Biochemist: A tryptophan stands out at this site on the TfoX C-terminal domain-containing protein, its broad ring flanked in sequence by an arginine and a histidine.

The target sequence is: MGELSTLPNIGKTVEQQLNQVGIETIEQLTDIGSRGAWSRIKSIDHSACINRLYALEGAIEGIRWHNLSEEVKEELKDFYNTFK

Our starting minibinder, 94 residues long, is: SARLEGLTLAQIRELLEDAVENPDVGTEELFHQLSKARGPEGLAEYEAFFFGAEEPGYEPRMAARIKRILREAFPAQRAEVEAIAAELDDIINR

The predicted pose of the binder on its target:
């Protein structure tokens, strides 16, 4: 289990995908941001959906994705809907 | 395994074991993997579940979807499927 799996919302599968796209540390994840990290994962796993985007943002904020504010969820949905 | 592309009961049990250790993340991952294995229609249903998800009570609804997928995919292995379903219920009720 690596560093990223210590964060909320991130288990073995998501950590492995983050590692595959060059993200191995909390600092790297925070610097890249949830949208950037999700986009990289989407490029190697087309099954990545809105839940994974919420999970990544919650991990950065240190909270379960259910506890993301409605404003944040709306912003992430807008990003998700404009992504090709 | 016959109806889920690339996913066997053994692999499903591994995902369930991960869910014992990390219930929230593990059950969501199990649902994702099952949905992915059902192909494009399964992924569309997965996306719709979370895109419009209601905050309260989503865990029981997710568990119900998982059980339905398993029962439909492994009709000849009912005893094993029901054991998995019972373990899933124990995990989400913690």
């Amino acid at each position: 289990m690596g560093e990223l799996s210590t964060l909320p919302n991130i288990g073995k599968t998501v950590e492995q995908q983050l590692n595959q796209v060059g993200i191995e540390t909390i600092e790297q994840l925070t610097d890249i941001g949830s949208r950037g990290a999700w986009s990289r994962i989407k490029s190697i796993d087309h099954s990545a959906c809105i839940n994974r985007l919420y999970a990544l943002e919650g991990a950065i904020e240190g909270i379960r994705w259910h506890n993301l504010s409605e404003e944040v969820k709306e912003e992430l949905k807008d990003f998700y809907n404009t992504f090709k | 395994s016959a109806r889920l592309e690339g996913l066997t009961l053994a692999q499903i049990r591994e995902l369930l074991e991960d869910a014992v250790e990390n219930p929230d993340v593990g059950t969501e991952e199990l649902f994702h993997q099952l949905s992915k294995a059902r192909g494009p229609e399964g992924l569309a249903e997965y996306e719709a579940f979370f895109f419009g998800a209601e905050e309260p009570g989503y865990e029981p609804r997710m568990a119900a979807r998982i059980k339905r997928i398993l029962r439909e995919a492994f009709p000849a292995q009912r005893a094993e499927v029901e054991a998995i379903a019972a373990e899933l219920d124990d995990i989400i009720n913690r």

How do the two meet?

Structural biologist: Mainly through binder helices 2 and 3. Helix 2 offers charged and polar groups to the target's D45, S47, R52, R64 and that tryptophan, W65. Helix 3 lays aromatic rings against a surface that includes target C49, N51 and Y80. Every structure and outcome here is computed from a prediction of the complex, and none is confirmed by experiment. Each variant is compared with the template, meaning the best design so far.

Biochemist: What does N22Q do, in a loop of the binder?

Structural biologist: It is expected to leave affinity about the same. N22 has no stable contact, and the longer glutamine only grazes target S5, I10 and G11. The starting design remains the template.

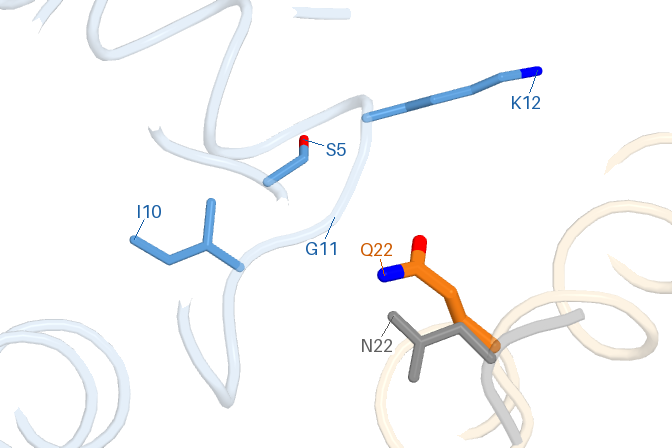
Binder mutation N22Q, with the old side chain gray, the new one orange, and target S5, I10, G11 and K12 blue. The close-ups each come from a single predicted structure, whose polar contacts are dashed; a bond that most other predictions lack is treated as absent in the text.

Biochemist: How about E28A and K36T in helix 2, with L43S in helix 3?

Structural biologist: That variant is expected to reduce affinity sharply. In the template, E28 hydrogen-bonds to target W65, K36 forms a salt bridge with target D45, and both K36 and L43 rest against target S47. With all three shortened, the binder cannot be placed reliably, and I can't single out one mutation.

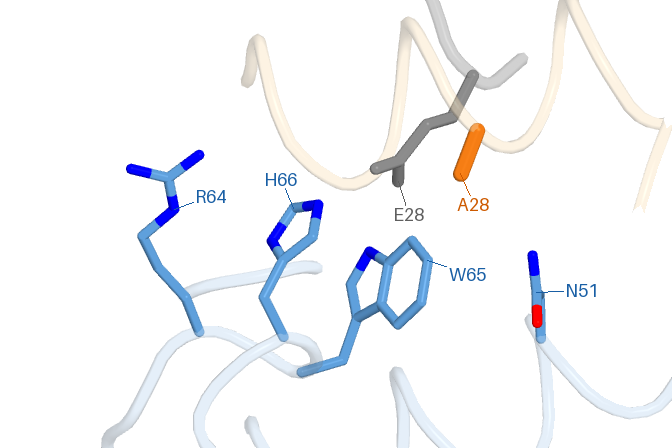
E28A with target N51, R64, W65 and H66.

Biochemist: And F51E, in helix 3?

Structural biologist: It is expected to enhance affinity. F51 lies against target I50, K77 and Y80, whereas the glutamate finds no lasting partner. Binder E47 and Y58 also lose their packing against target Y80 and W65, respectively, but binder E54 gains a salt bridge to target K73. The contacts alone hardly explain the gain, though negative charge may suit this lysine-bearing stretch of the target. F51E joins the template.

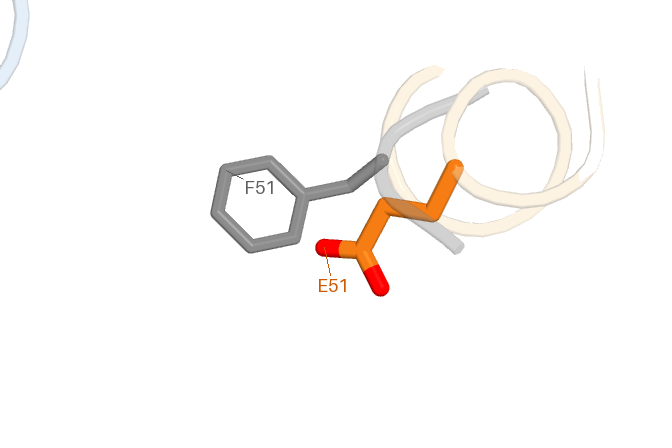
F51E, with the old binder laid onto the new pose and no target residue near enough to draw.

Biochemist: What about V25K and E28L in helix 2, plus L43K?

Structural biologist: Expected affinity falls steeply. In this template, V25 touches target N9, E28 hydrogen-bonds to target N51, and L43 touches target S47. The variant has no dependable docking arrangement, perhaps because it puts charges at two nonpolar contacts while removing a hydrogen bond.

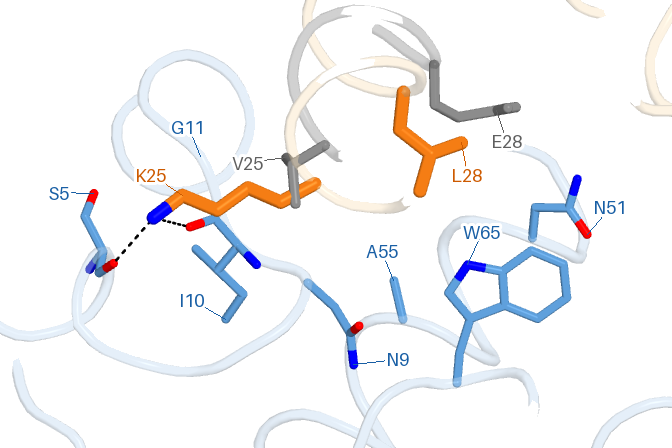
V25K and E28L with target residues including N9, N51 and W65.

Biochemist: F50Y adds a hydroxyl to a ring in helix 3. What happens?

Structural biologist: The mutation is expected to reduce affinity greatly. F50 nestles against target I50, N51, Y54 and W65, and tyrosine keeps all of these but W65. I infer that the hydroxyl is poorly accommodated, since it gains no hydrogen bond to the target in return.

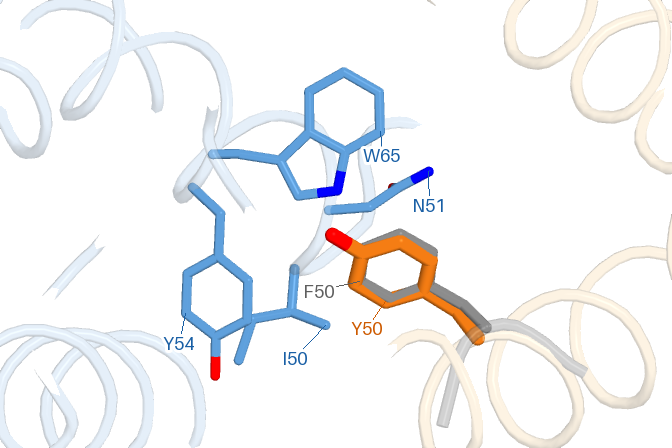
F50Y among target I50, N51, Y54 and W65.

Biochemist: And L43Q, Y46L and F50M together, all in helix 3?

Structural biologist: Together they are expected to enhance affinity. Q43 stays against target S47, and its amide adds a hydrogen bond to that residue's backbone, which a leucine side chain cannot make. L46 retains target C49 but gives up the tyrosine's packing and hydrogen bond with target N51. The flexible M50 settles against target C49 and N51, leaving I50, Y54 and W65.

Elsewhere, binder E28 gains a salt bridge to target R64 and recovers its hydrogen bond and packing with W65. Binder H32 loses a hydrogen bond to target R52, and binder E47 eases away from target C49. No one mutation can take the credit, and all three join F51E in the template.

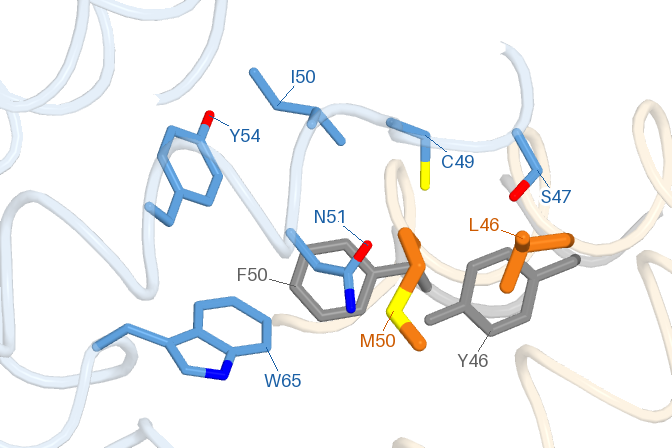
F50M and Y46L with target S47, C49, I50, N51, Y54 and W65.

Biochemist: What does E29Q do in helix 2?

Structural biologist: A large reduction in affinity is expected. E29 sits against target T13 and forms a salt bridge with target R52. Glutamine is similar in size but neutral, and the binder's placement becomes uncertain, which suggests that the charge matters.

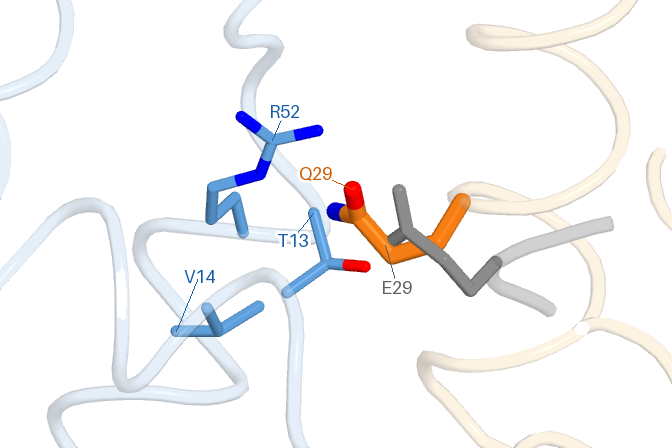
E29Q beside target T13, V14 and R52.

Biochemist: And L46Q, back in helix 3?

Structural biologist: It is expected to reduce affinity substantially. Leucine leans on target C49, while glutamine holds no consistent contact, and binder Q43 loses its hydrogen bond to the backbone of target S47. The cysteine probably prefers a hydrophobic neighbor, such as leucine or the earlier tyrosine ring.

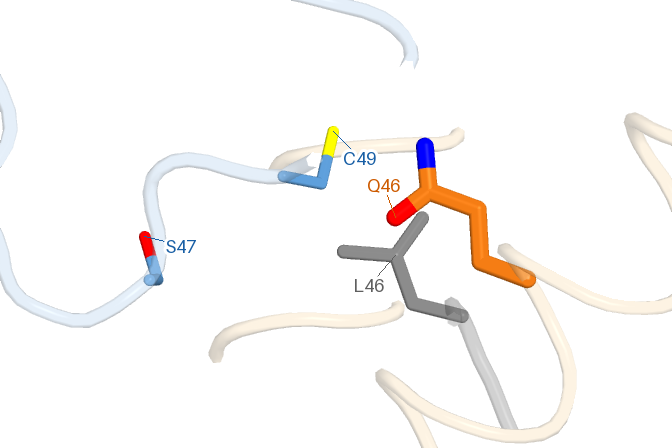
L46Q beside target S47 and C49.

Biochemist: How does M50H fare, one turn along?

Structural biologist: Predicted affinity is much reduced. Methionine fits against target C49 and N51, but with histidine no trustworthy arrangement emerges. A rigid, polar ring may be a poor substitute for a pliable, nonpolar chain.

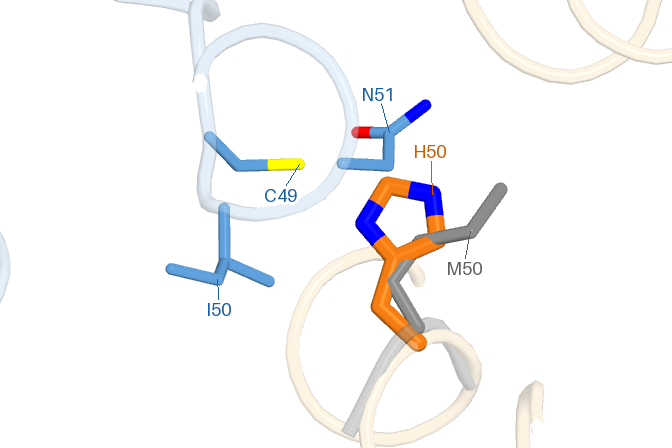
M50H laid onto the template's pose, with target C49, I50 and N51.

Biochemist: What about H32L, in helix 2?

Structural biologist: This is expected to reduce affinity severely. H32 rests on target S47 and hydrogen-bonds to both its side chain and its backbone. Leucine's side chain can make neither bond, which may be why the docking becomes unreliable.

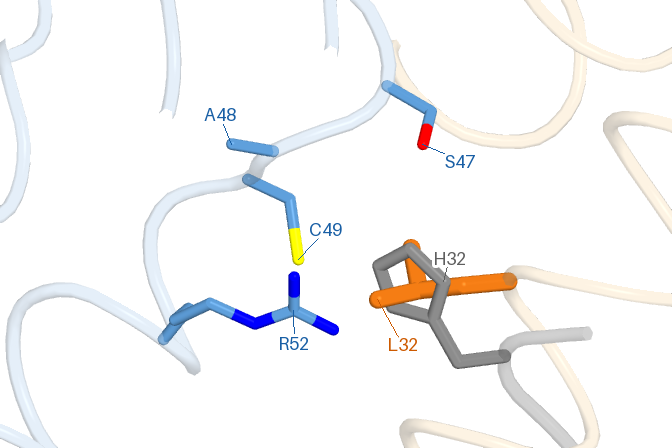
H32L with target S47, A48, C49 and R52.

Biochemist: Suppose E47D and M50V in helix 3 come with Y58F in helix 4?

Structural biologist: Affinity is expected to drop a long way. In the template, E47 only brushes target C49 and Y80, M50 meets target C49 and N51, and Y58 lies against target H66. The variant's position is unresolved. Valine's short reach could contribute, but it isn't tested alone.

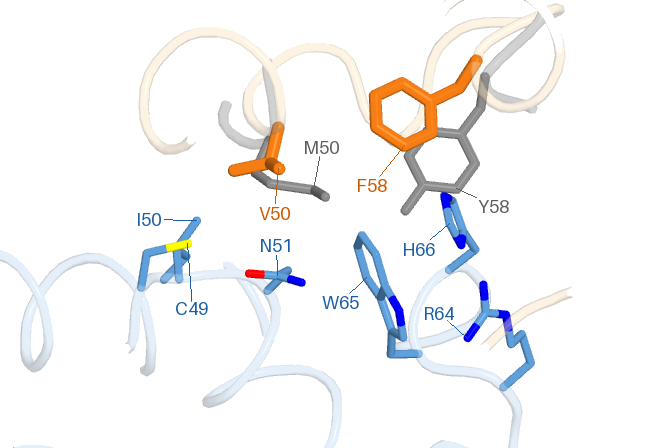
M50V and Y58F laid onto the template's pose, with target residues including C49, N51 and H66.

Biochemist: And N22D, E29N and Y58R?

Structural biologist: They are expected to reduce affinity strongly. N22 just skims target I10, while E29 pairs with target R52 and Y58 contacts target H66. The new contacts are too uncertain to describe, but losing the charge at position 29 is a plausible cause, given E29Q.

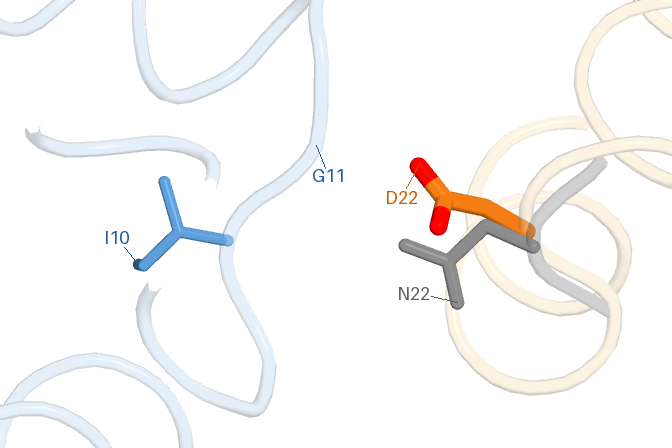
N22D laid onto the template's pose, with target I10 and G11.

Biochemist: E28Y, E47K and E51R each replace a glutamate. What follows?

Structural biologist: A steep reduction in expected affinity. E28 engages target R64 and W65, E47 is at the fringe, and E51 forms a salt bridge with target K77 in the current template. No convincing complex emerges, possibly because a more positive binder surface is unwelcome near those basic residues.

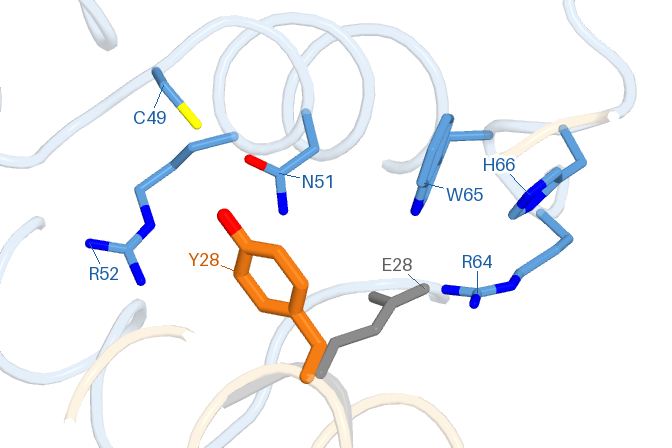
E28Y laid onto the template's pose, with target residues including R52, R64 and W65.

Biochemist: What if E28Y comes with K36E and the loop mutation E54Y?

Structural biologist: That set is expected to reduce affinity heavily. Binder E28, K36 and E54 form salt bridges with target R64, D45 and K73, respectively. Replacing E54 might ease repulsion from target E70, but each of those pairs loses its charge complementarity, and the binder has no clear seat.

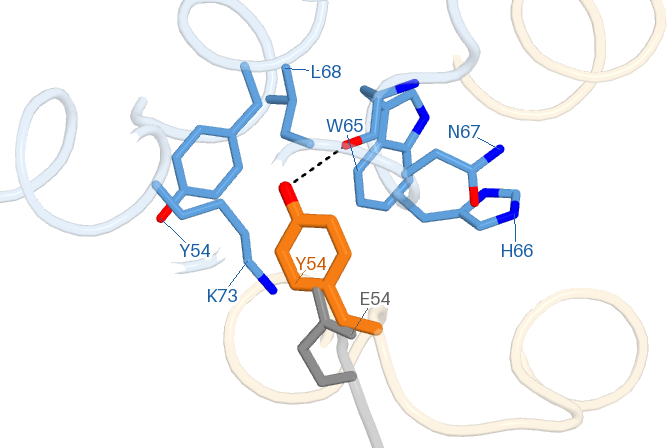
E54Y with target residues including W65, H66 and K73.

Biochemist: How about H32D and M50E, with E59Y in helix 4?

Structural biologist: Much lower affinity is expected. H32 bonds to target S47 and M50 covers target C49 and N51, while E59 has no regular partner. The variant cannot be positioned with confidence. I suspect the two new acids, since both positions are sensitive to single mutations.

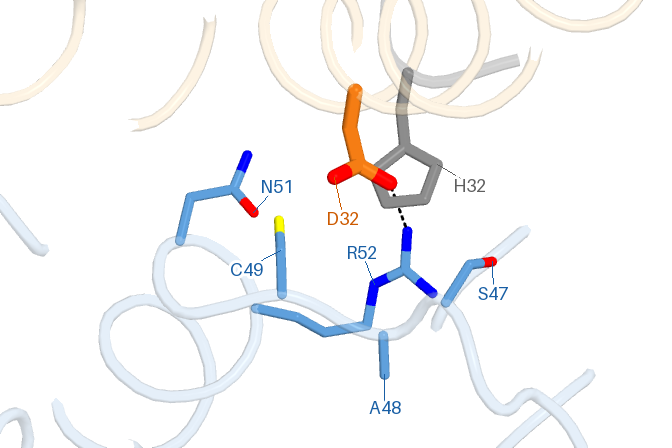
H32D with target S47, A48, C49, N51 and R52.

Biochemist: And E21G in helix 1, E29A, and A53Y in a loop?

Structural biologist: The combination is expected to reduce affinity sharply. E21 makes no sustained contact, E29 pairs with target R52, and A53 tucks against target W65. The variant's geometry is doubtful, so the missing charge and crowding by tyrosine are only candidate explanations.

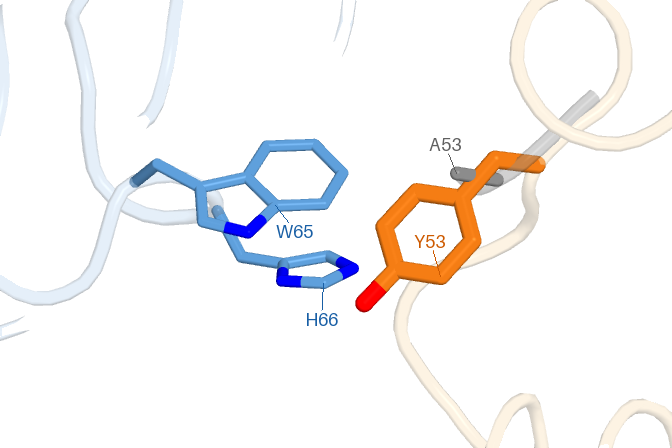
A53Y laid onto the template's pose, with target W65 and H66.

Biochemist: What do L46F, E47L and Y58H do?

Structural biologist: They greatly reduce predicted affinity. L46 contacts target C49, E47 lightly touches target C49 and Y80, and Y58 meets target H66. With no reliable picture of the new interface, the cause is unclear. Ring size alone is a weak explanation, since earlier templates accommodate tyrosine at position 46.

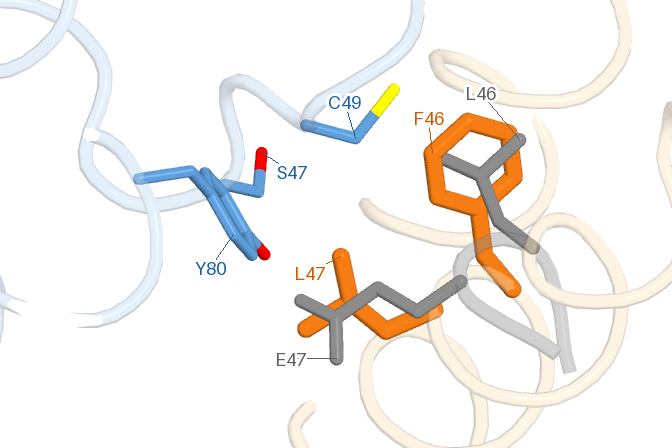
E47L and L46F with target S47, C49 and Y80.

Biochemist: What about H32W?

Structural biologist: A major reduction in affinity is expected. Tryptophan has a ring NH, as histidine does, but is bulkier and lacks the acceptor nitrogen. It probably cannot reproduce the hydrogen bonds to target S47, and the binder's orientation is left undetermined.

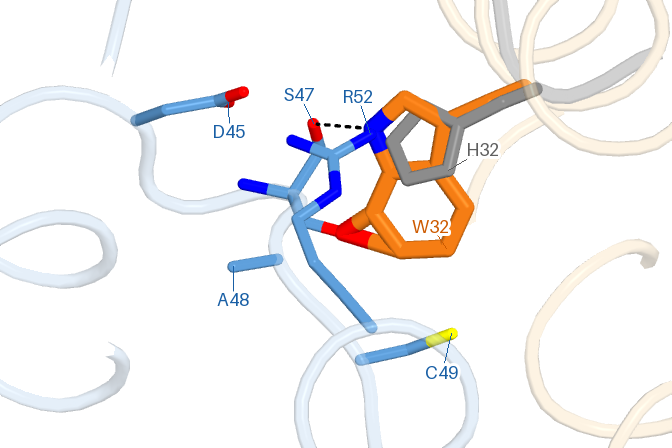
H32W with target D45, S47, A48, C49 and R52.

Biochemist: And E47K by itself?

Structural biologist: It is expected to reduce affinity by a wide margin. Glutamate merely grazes target C49 and Y80, and lysine merely grazes target Y80 and K84. However, binder Q43 loses its hydrogen bond to the target's S47 backbone, and binder A53 comes off target W65. Positive charge near the target's lysines may shift the wider interface.

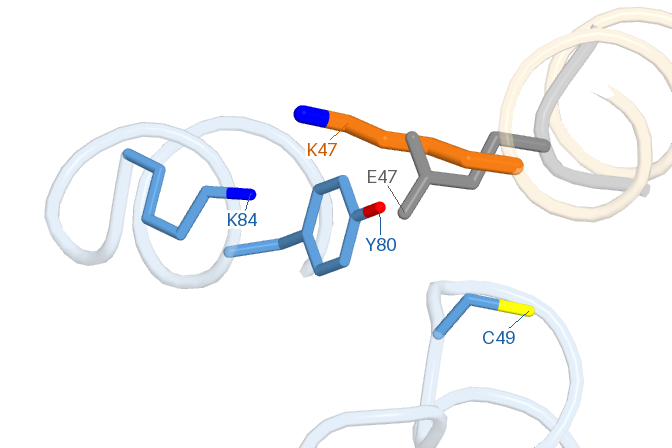
E47K with target C49, Y80 and K84.

Biochemist: Which design comes out best overall?

Structural biologist: The one carrying L43Q, Y46L, F50M and F51E. Together these mutations are expected to enhance affinity greatly over the start, and the interface is predicted with confidence.

Its sequence is: SARLEGLTLAQIRELLEDAVENPDVGTEELFHQLSKARGPEGQAELEAFMEGAEEPGYEPRMAARIKRILREAFPAQRAEVEAIAAELDDIINR

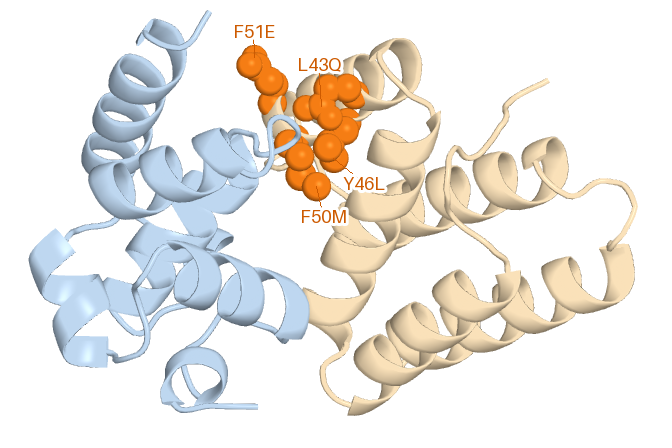
The whole final complex, with the target pale blue, the binder pale orange, and side chains that differ from the start as orange spheres.

Biochemist: So what does this target want from a binder?

Structural biologist: On helix 2, the predictions favor an acid at position 29 for target R52 and histidine at 32 for target S47, both supported by single mutations. They also favor keeping E28 against target R64 and W65, and K36 against target D45, though these change only in combinations. Binder D18 pairs with target K12, but its importance is untested.

On helix 3, the preferred combination is glutamine at 43 for the target's S47 backbone, with nonpolar leucine at 46 and methionine at 50 around target C49. Glutamates at 47, 51 and nearby 54 appear to suit the target helix bearing K73 and K77, while binder A53 and Y58 rest against target W65 and H66.

The predictions argue against neutralizing position 29, putting leucine or tryptophan at 32, placing glutamine at 46 or a polar ring at 50, and reversing the charge at 47, even though that side chain scarcely reaches the target.